# A nanobody against ribosomal protein L22

The starting design is a nanobody (VHH) modelled against 50S ribosomal protein L22 of Candidatus Phycorickettsia trachydisci. Structures and mutation effects alike are computed, and none has been confirmed by experiment.

Target: MTMDQELVRASSRMIKTTTRKLGLMATTIRGMKVAEAEKFLSFSPRQNLALQVKKCLSSAIANAQNNFGLDIDTLFVQTVSVGKGAAFKRFVARGRGKAASITRNFSNLYITLGKKE

Starting design: QVQLQESGGGLVQPGGSLRLSCAASGRISDDNAMSWFRQAPGKEREFVAVALWIFGHTFYADSVQGRFTVSRDDAKNTVYLQMNSLKPEDTAVYYCAIKEVPYPYGPTDYWGQGTQVTVSA

The predicted pose of the binder on its target:
């Protein structure tokens, strides 16, 4: 990737969710103008999940504006990818005096912005 | 793996209505986001509408809000775009797409071949 790609990109790490859930929300905005994507995320019925995506998108927008002075109205969501982050095991009590492990999954989100026209 | 085929395009007068269909050859589940994009001559492809069925969430571009509606028929494995109060600026090739969760199989969009919509007197 070129330096320009890195400067119009943002990531969020350690989001407490599975990659499937985050991926469904995040990939929906690919191809939208950033204003449309923000509006979509603001009206989502899954408010906590959408907020995590919106924070990452806002960071990418800020990077584009602050580092290159790009006009928000020309920006669109070019790529979205989601990766597996940390996983932690946790032990919980179960019936009959047994303990069982459960896995807490974390995911990472990566957004890049493109410029239309 | 899903293959998509749009249909229902055509020539219509301003103020008219048209319903586009997007038939899928593979299973469409609630886990997919279904999107509509369009591309007018000489312009870049632009977002029109999306449905994220599992979250009960639909969303439309400002230019079509209130005029277009996305729906589906699970028995026919088909998604529809109802377009009302059509304007000449709605003239474009319309594409449907399925957006899949990229993990573990990587990011994948499946696109149809497009259907032409022309709005003119």
């Amino acid at each position: 990737m070129t330096m320009d790609q890195e400067l119009v990109r943002a990531s969020s790490r350690m989001i407490k969710t599975t990659t499937r859930k985050l991926g469904l929300m995040a990939t929906t905005i690919r191809g939208m103008k950033v204003a449309e994507a923000e509006k979509f995320l603001s009206f989502s019925p899954r408010q906590n999940l959408a907020l995590q995506v919106k924070k990452c998108l806002s960071s990418a927008i800020a990077n584009a504006q602050n580092n290159f002075g790009l006009d928000i109205d020309t920006l669109f969501v070019q790529t979205v990818s989601v990766g597996k982050g940390a996983a932690f095991k946790r032990f919980v009590a179960r019936g009959r005096g047994k303990a069982a492990s459960i896995t807490r999954n974390f995911s990472n989100l990566y957004i890049t912005l493109g410029k239309k026209e | 793996q899903v293959q998509l085929q749009e249909s229902g395009g055509g020539l219509v007068q301003p103020g008219g209505s048209l319903r586009l269909s997007c038939a899928a050859s593979g299973r469409i589940s609630d886990d997919n986001a279904m999107s509509w994009f369009r591309q007018a001559p000489g312009k870049e492809r632009e977002f029109v509408a999306v449905a994220l069925w599992i979250f009960g969430h639909t969303f439309y571009a400002d230019s079509v809000q209130g005029r277009f509606t996305v729906s589906r028929d699970d028995a026919k494995n088909t998604v529809y775009l109802q377009m009302n109060s059509l304007k000449p600026e709605d003239t474009a090739v319309y594409y449907c797409a399925i957006k899949e969760v990229p993990y573990p199989y990587g990011p994948t969009d499946y696109w149809g071949q497009g259907t032409q919509v022309t709005v003119s007197a």

Numbering is sequential along each chain rather than by an antibody scheme. The binder's CDR2 lies across a helical patch formed by target L24, T28 and F40, with CDR3 beside target T27 and R30. Binder D31, D62 and D109 form salt bridges with target R20, K39 and R30, respectively. Each mutant is compared with the parent, the best design up to that point.

## The helical patch and its charged rim

The first mutant combines L to F at position 52 with D to G at position 109. Binder L52 rests on target L24, and D109 pairs with target R30. Swapped into the parent, these changes severely impair predicted binding. No reliable pose emerges, and either the added bulk or the missing charge could be responsible.

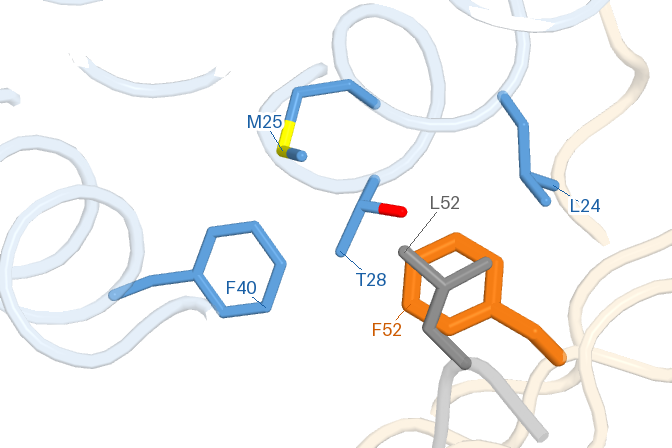
L to F at position 52 near target L24, M25, T28 and F40, with the old side chain gray, the new one orange and target residues blue. Each close-up shows one of several predicted models, with close polar atoms joined by dashes; the text follows the consensus of the predictions, so the two can differ.

Next come D to Y at position 31 and K to S at position 99. Binder D31 pairs with target R20, while K99 lies on target T28 and hydrogen-bonds to the backbone of R30, close to its positive charge. The mutant is modelled as a badly compromised binder, with no dependable placement. Any relief of charge repulsion may be outweighed by the loss of these polar contacts.

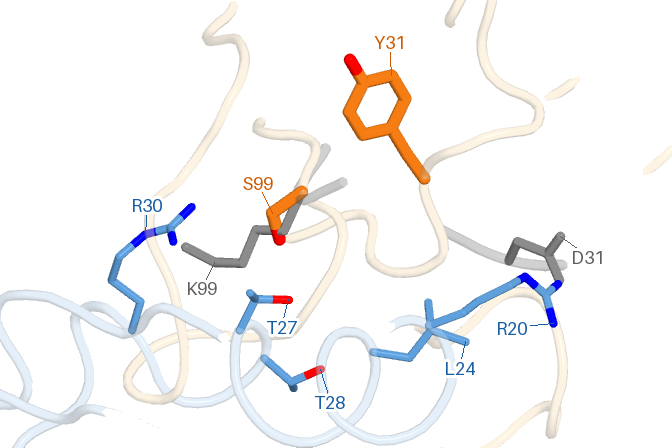
D to Y at position 31 and K to S at position 99, laid onto the parent's pose, with target R20, L24, T27, T28 and R30.

Here D to I at position 109 alone replaces the acid that pairs with target R30. Predicted binding is greatly diminished, and the pose becomes uncertain. Neither isoleucine nor the earlier glycine can offset an arginine's charge, which suggests that this salt bridge matters.

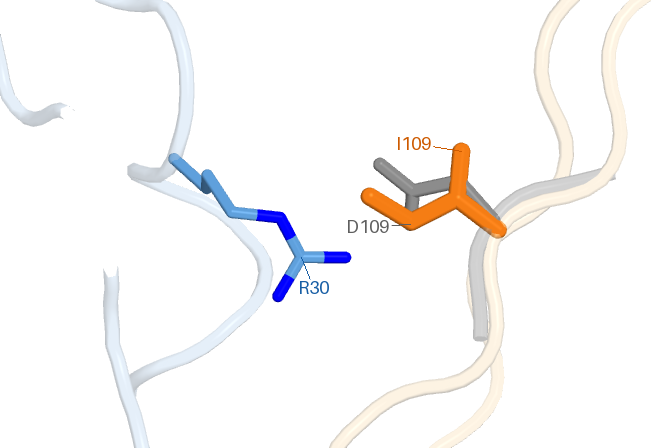
D to I at position 109, laid onto the parent's pose, beside target R30.

F to W at position 55 enlarges a ring that sits against target L24, M25, R46 and L49. The change boosts predicted binding. Tryptophan keeps the same partners, and binder L52 now also reaches target T28 and F40. The broader ring probably fills this site better and helps seat CDR2. This mutant becomes the parent.

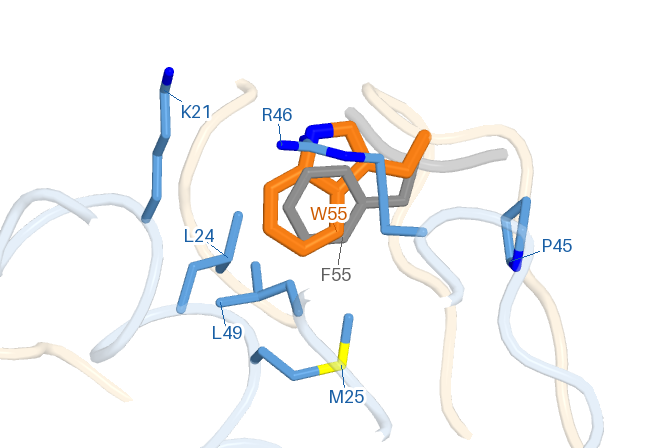
F to W at position 55 among target K21, L24, M25, P45, R46 and L49.

L to N at position 52 is paired with F to L at position 59. Binder L52 covers target L24, T28 and F40, and F59 covers target E36, K39 and F40. The mutant is predicted to be a much poorer binder and has no trustworthy pose. A polar amide in a greasy patch and the loss of a ring are both plausible causes.

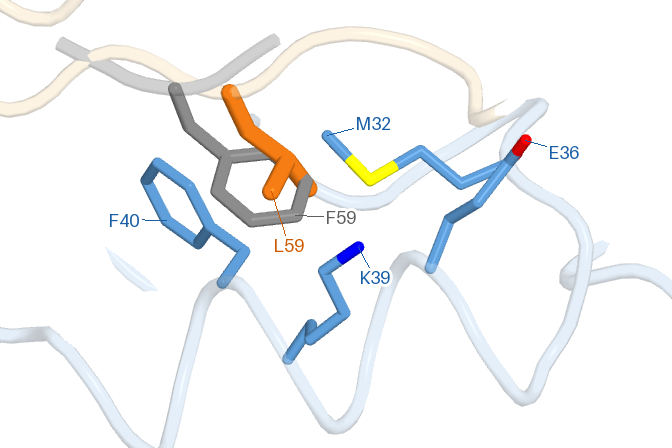
F to L at position 59 with target M32, E36, K39 and F40.

## The loops around L24, R30 and F40

This mutant carries N to Y at position 32 and P to T at position 107. Binder N32 only grazes target L24, while P107 leans on target R30. Binding is predicted to be enhanced. Y32 remains marginal, whereas T107 contacts target T27 and hydrogen-bonds to R30. That bond is a likely explanation, though neither mutation is tested alone. Both are carried forward.

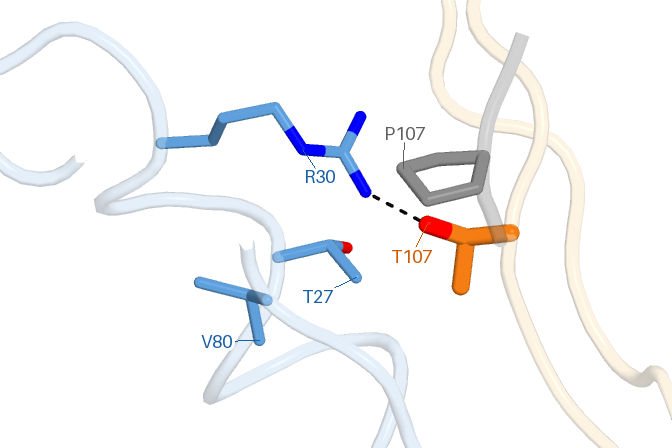
P to T at position 107 with target T27, R30 and V80.

L to G at position 52 removes the side chain lying on target L24, T28 and F40. The change sharply impairs predicted binding, leaving no credible pose. Glycine presumably leaves a cavity and may also loosen the loop.

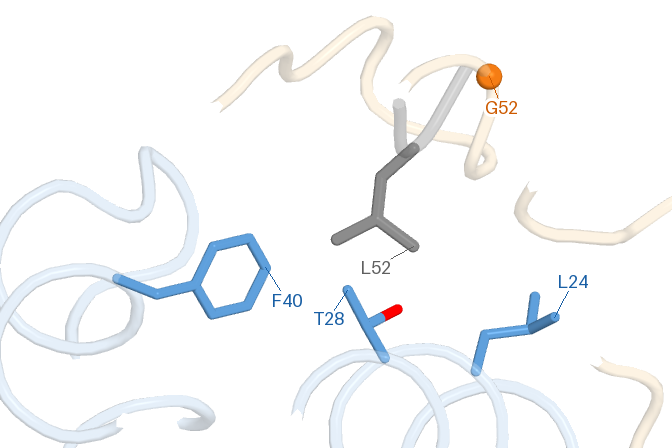
L to G at position 52 facing target L24, T28 and F40.

I to T at position 54 comes with F to E at position 59. Binder I54 brushes target L24, and F59 lies on target E36, K39 and F40. The mutant is modelled as a far weaker binder, in a different pose. T54 has no lasting contact, and E59 forms a salt bridge with target R46. The acid may be unsuited to the old site near target E36 and F40, although the mutation at 54 could contribute.

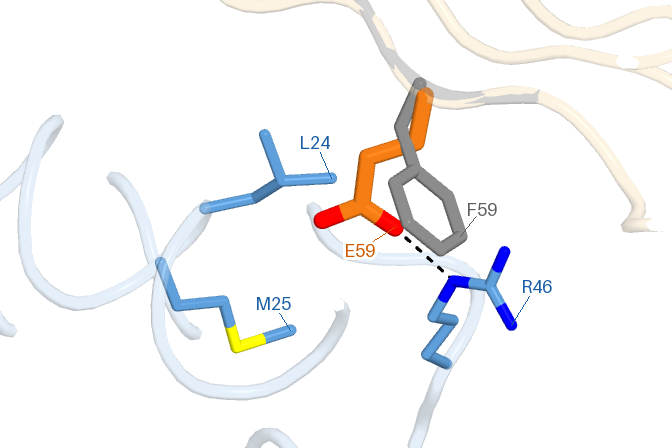
F to E at position 59, with the parent laid onto the new pose, near target L24, M25 and R46.

Here L to Y at position 52 puts a ring where leucine meets target L24, T28 and F40. Predicted binding falls steeply, and no pose is well supported. Together with the earlier phenylalanine mutant, this suggests that the space is too tight for an aromatic side chain.

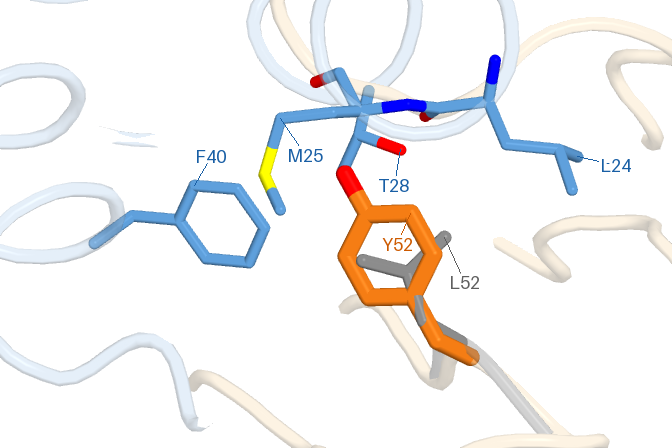
L to Y at position 52, laid onto the parent's pose, with target L24, M25, T28 and F40.

D to E at position 31 lengthens the partner of target R20, while F to D at position 59 replaces the ring on target E36, K39 and F40. The pair heavily impairs predicted binding, and the binder cannot be placed with confidence. An acid at 59 is again a suspect, but the longer glutamate might also fit poorly.

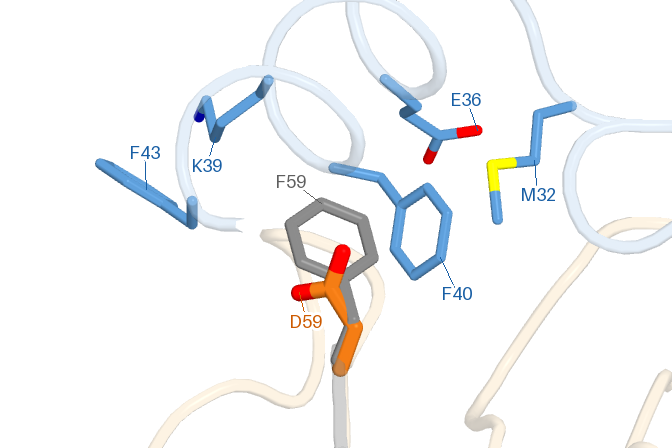
F to D at position 59, laid onto the parent's pose, with target M32, E36, K39, F40 and F43.

H to L at position 57 replaces a ring touching target F40, S44 and P45. The mutant is predicted to be a weaker binder. Leucine keeps F40 and P45 but loses S44, and binder V50 and L52 both lose contact with target F40. A flat ring here may help hold the rest of CDR2 against the helix.

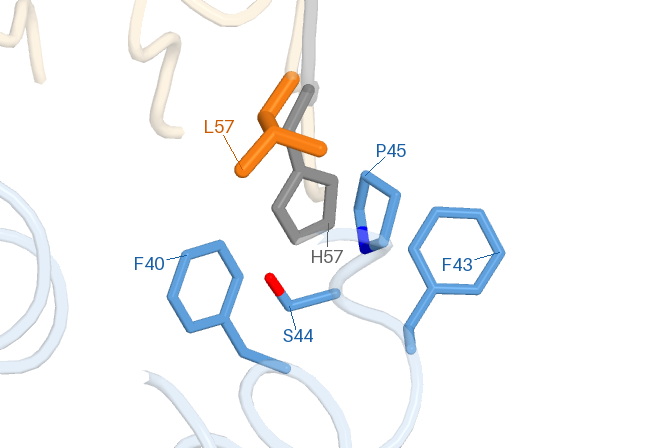
H to L at position 57 with target F40, F43, S44 and P45.

## The flanks at R20 and V82

Here D to Q at position 31 is examined with P to I at position 104. Binder D31 pairs with target R20, and P104 skims target V82, G83 and K84. Predicted binding is greatly diminished. Q31 loses R20 and only grazes target L24, while I104 stays as peripheral as the proline. The lost salt bridge is a likely cause, though removing proline may also reshape CDR3.

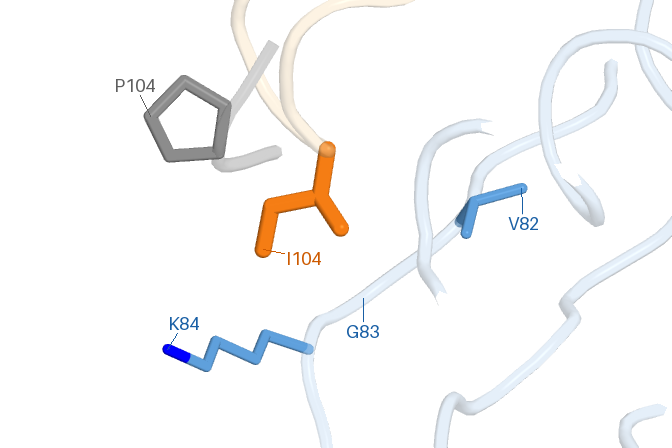
P to I at position 104, with the parent laid onto the new pose, near target V82, G83 and K84.

G to H at position 106 accompanies T to R at position 107. Binder G106 lies at the edge of target V82, and T107 contacts target T27 and hydrogen-bonds to R30. These changes severely impair predicted binding, with no reliable pose. The new arginine may repel target R30, and histidine may crowd a turn suited to glycine.

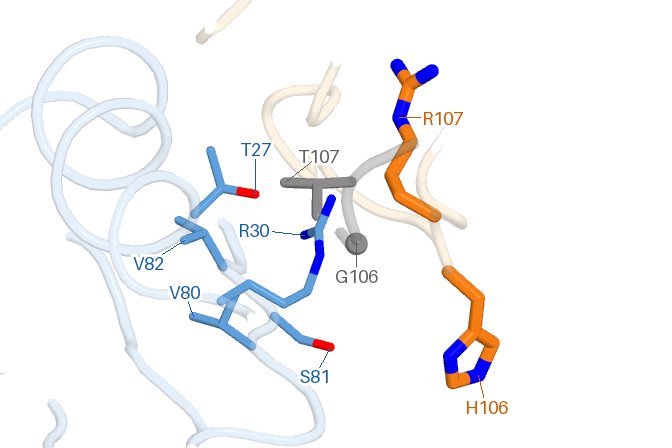
G to H at position 106 and T to R at position 107 with target T27, R30, V80, S81 and V82.

## The F40 face and neighboring CDR3 positions

L to I at position 52 is combined with H to Y at position 57. Binder L52 sits on target L24, T28 and F40, and H57 on target F40, S44 and P45. The mutant is modelled as an improved binder. I52 keeps leucine's partners, while Y57 adds contact with target F43 and a hydrogen bond to the backbone of F40. Binder I54 also settles onto target L24. Tyrosine's reach plausibly helps, but its share cannot be separated from isoleucine's. Both mutations enter the parent.

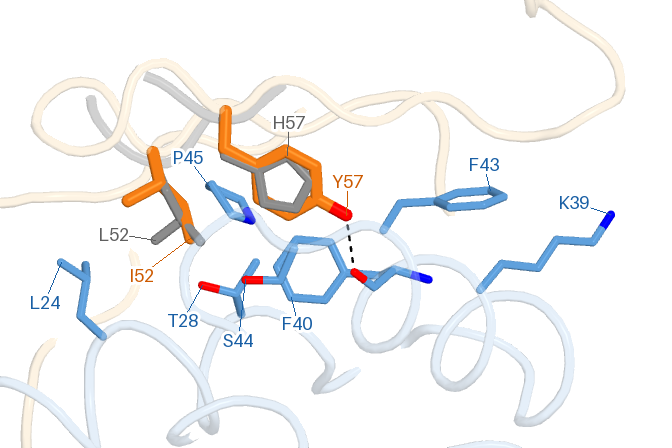
L to I at position 52 and H to Y at position 57 with target L24, T28, K39, F40, F43, S44 and P45.

Here F to L at position 59 is examined alone, replacing the ring on target K39 and F40. Predicted binding drops sharply. Leucine touches the same residues and binder V101 gains target L24, but binder W55 loses target L49, and the salt bridge from binder E44 to target K116 disappears. The ring may set the angle of the whole nanobody.

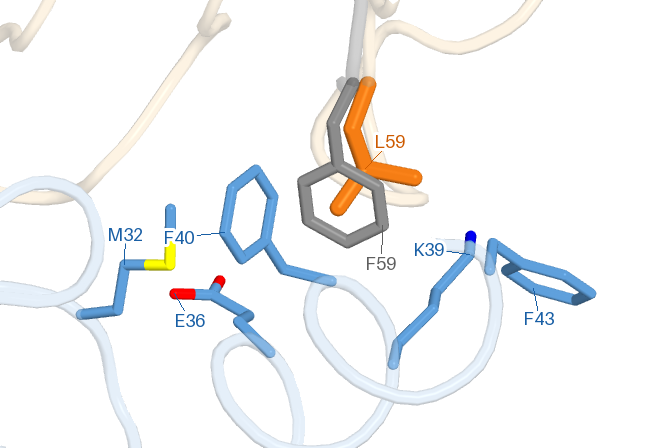
F to L at position 59 with target M32, E36, K39, F40 and F43.

E to D at position 100 shortens a side chain that hardly reaches target T27. The change leaves predicted binding essentially unaltered. Aspartate makes no persistent contact, consistent with a position that contributes little. The parent is retained.

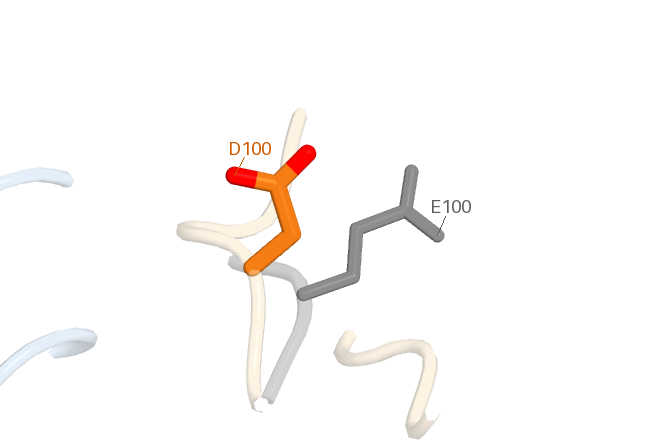
E to D at position 100, with no target residue close enough to be drawn.

V to I at position 50 comes with Y to R at position 105. Binder V50 rests on target T28 and F40, and Y105 brushes target V82. The mutant is predicted to be a poorer binder. I50 adds target M32, R105 has no stable contact, and binder E44 loses its salt bridge to target K116. These contacts do not reveal which mutation is responsible.

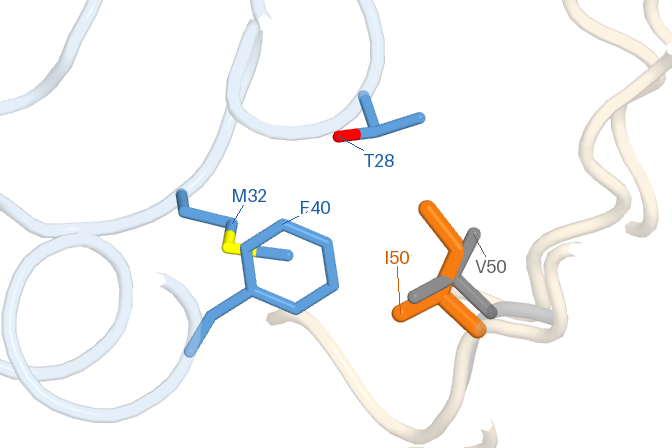
V to I at position 50 with target T28, M32 and F40.

## The resulting interface

The best design carries N to Y at position 32, L to I at 52, F to W at 55, H to Y at 57 and P to T at 107. It is predicted to bind far better than the start, with moderate confidence in the modelled interface.

Final design: QVQLQESGGGLVQPGGSLRLSCAASGRISDDYAMSWFRQAPGKEREFVAVAIWIWGYTFYADSVQGRFTVSRDDAKNTVYLQMNSLKPEDTAVYYCAIKEVPYPYGTTDYWGQGTQVTVSA

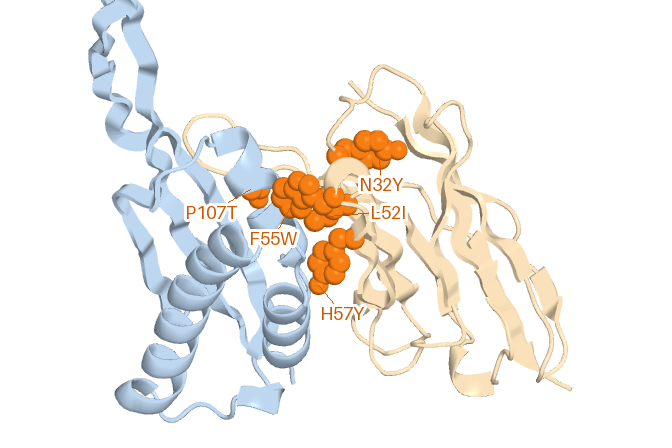
The final complex, with the target pale blue, the binder pale orange and side chains that differ from the start as orange spheres.

The predictions favor a close-fitting CDR2 over target L24, T28 and F40. Binder position 52 suits a branched aliphatic side chain, leucine or isoleucine, next to valine at 50. Rings do best around it: tryptophan at 55 against target M25, R46 and L49, tyrosine at 57 along target F40 to P45, and phenylalanine at 59 on target K39 and F40.

At the positively charged rim, the models favor aspartate at binder 109 and threonine at 107 for target R30, and aspartate at 31 for target R20, although the evidence at 31 and 107 comes from paired mutations. They argue against glycine or tyrosine at 52, leucine at 57 or 59, and loss of the acid at 109. Acids at 59 and arginine at 107 also look unfavorable, with less certainty because neither is tested alone.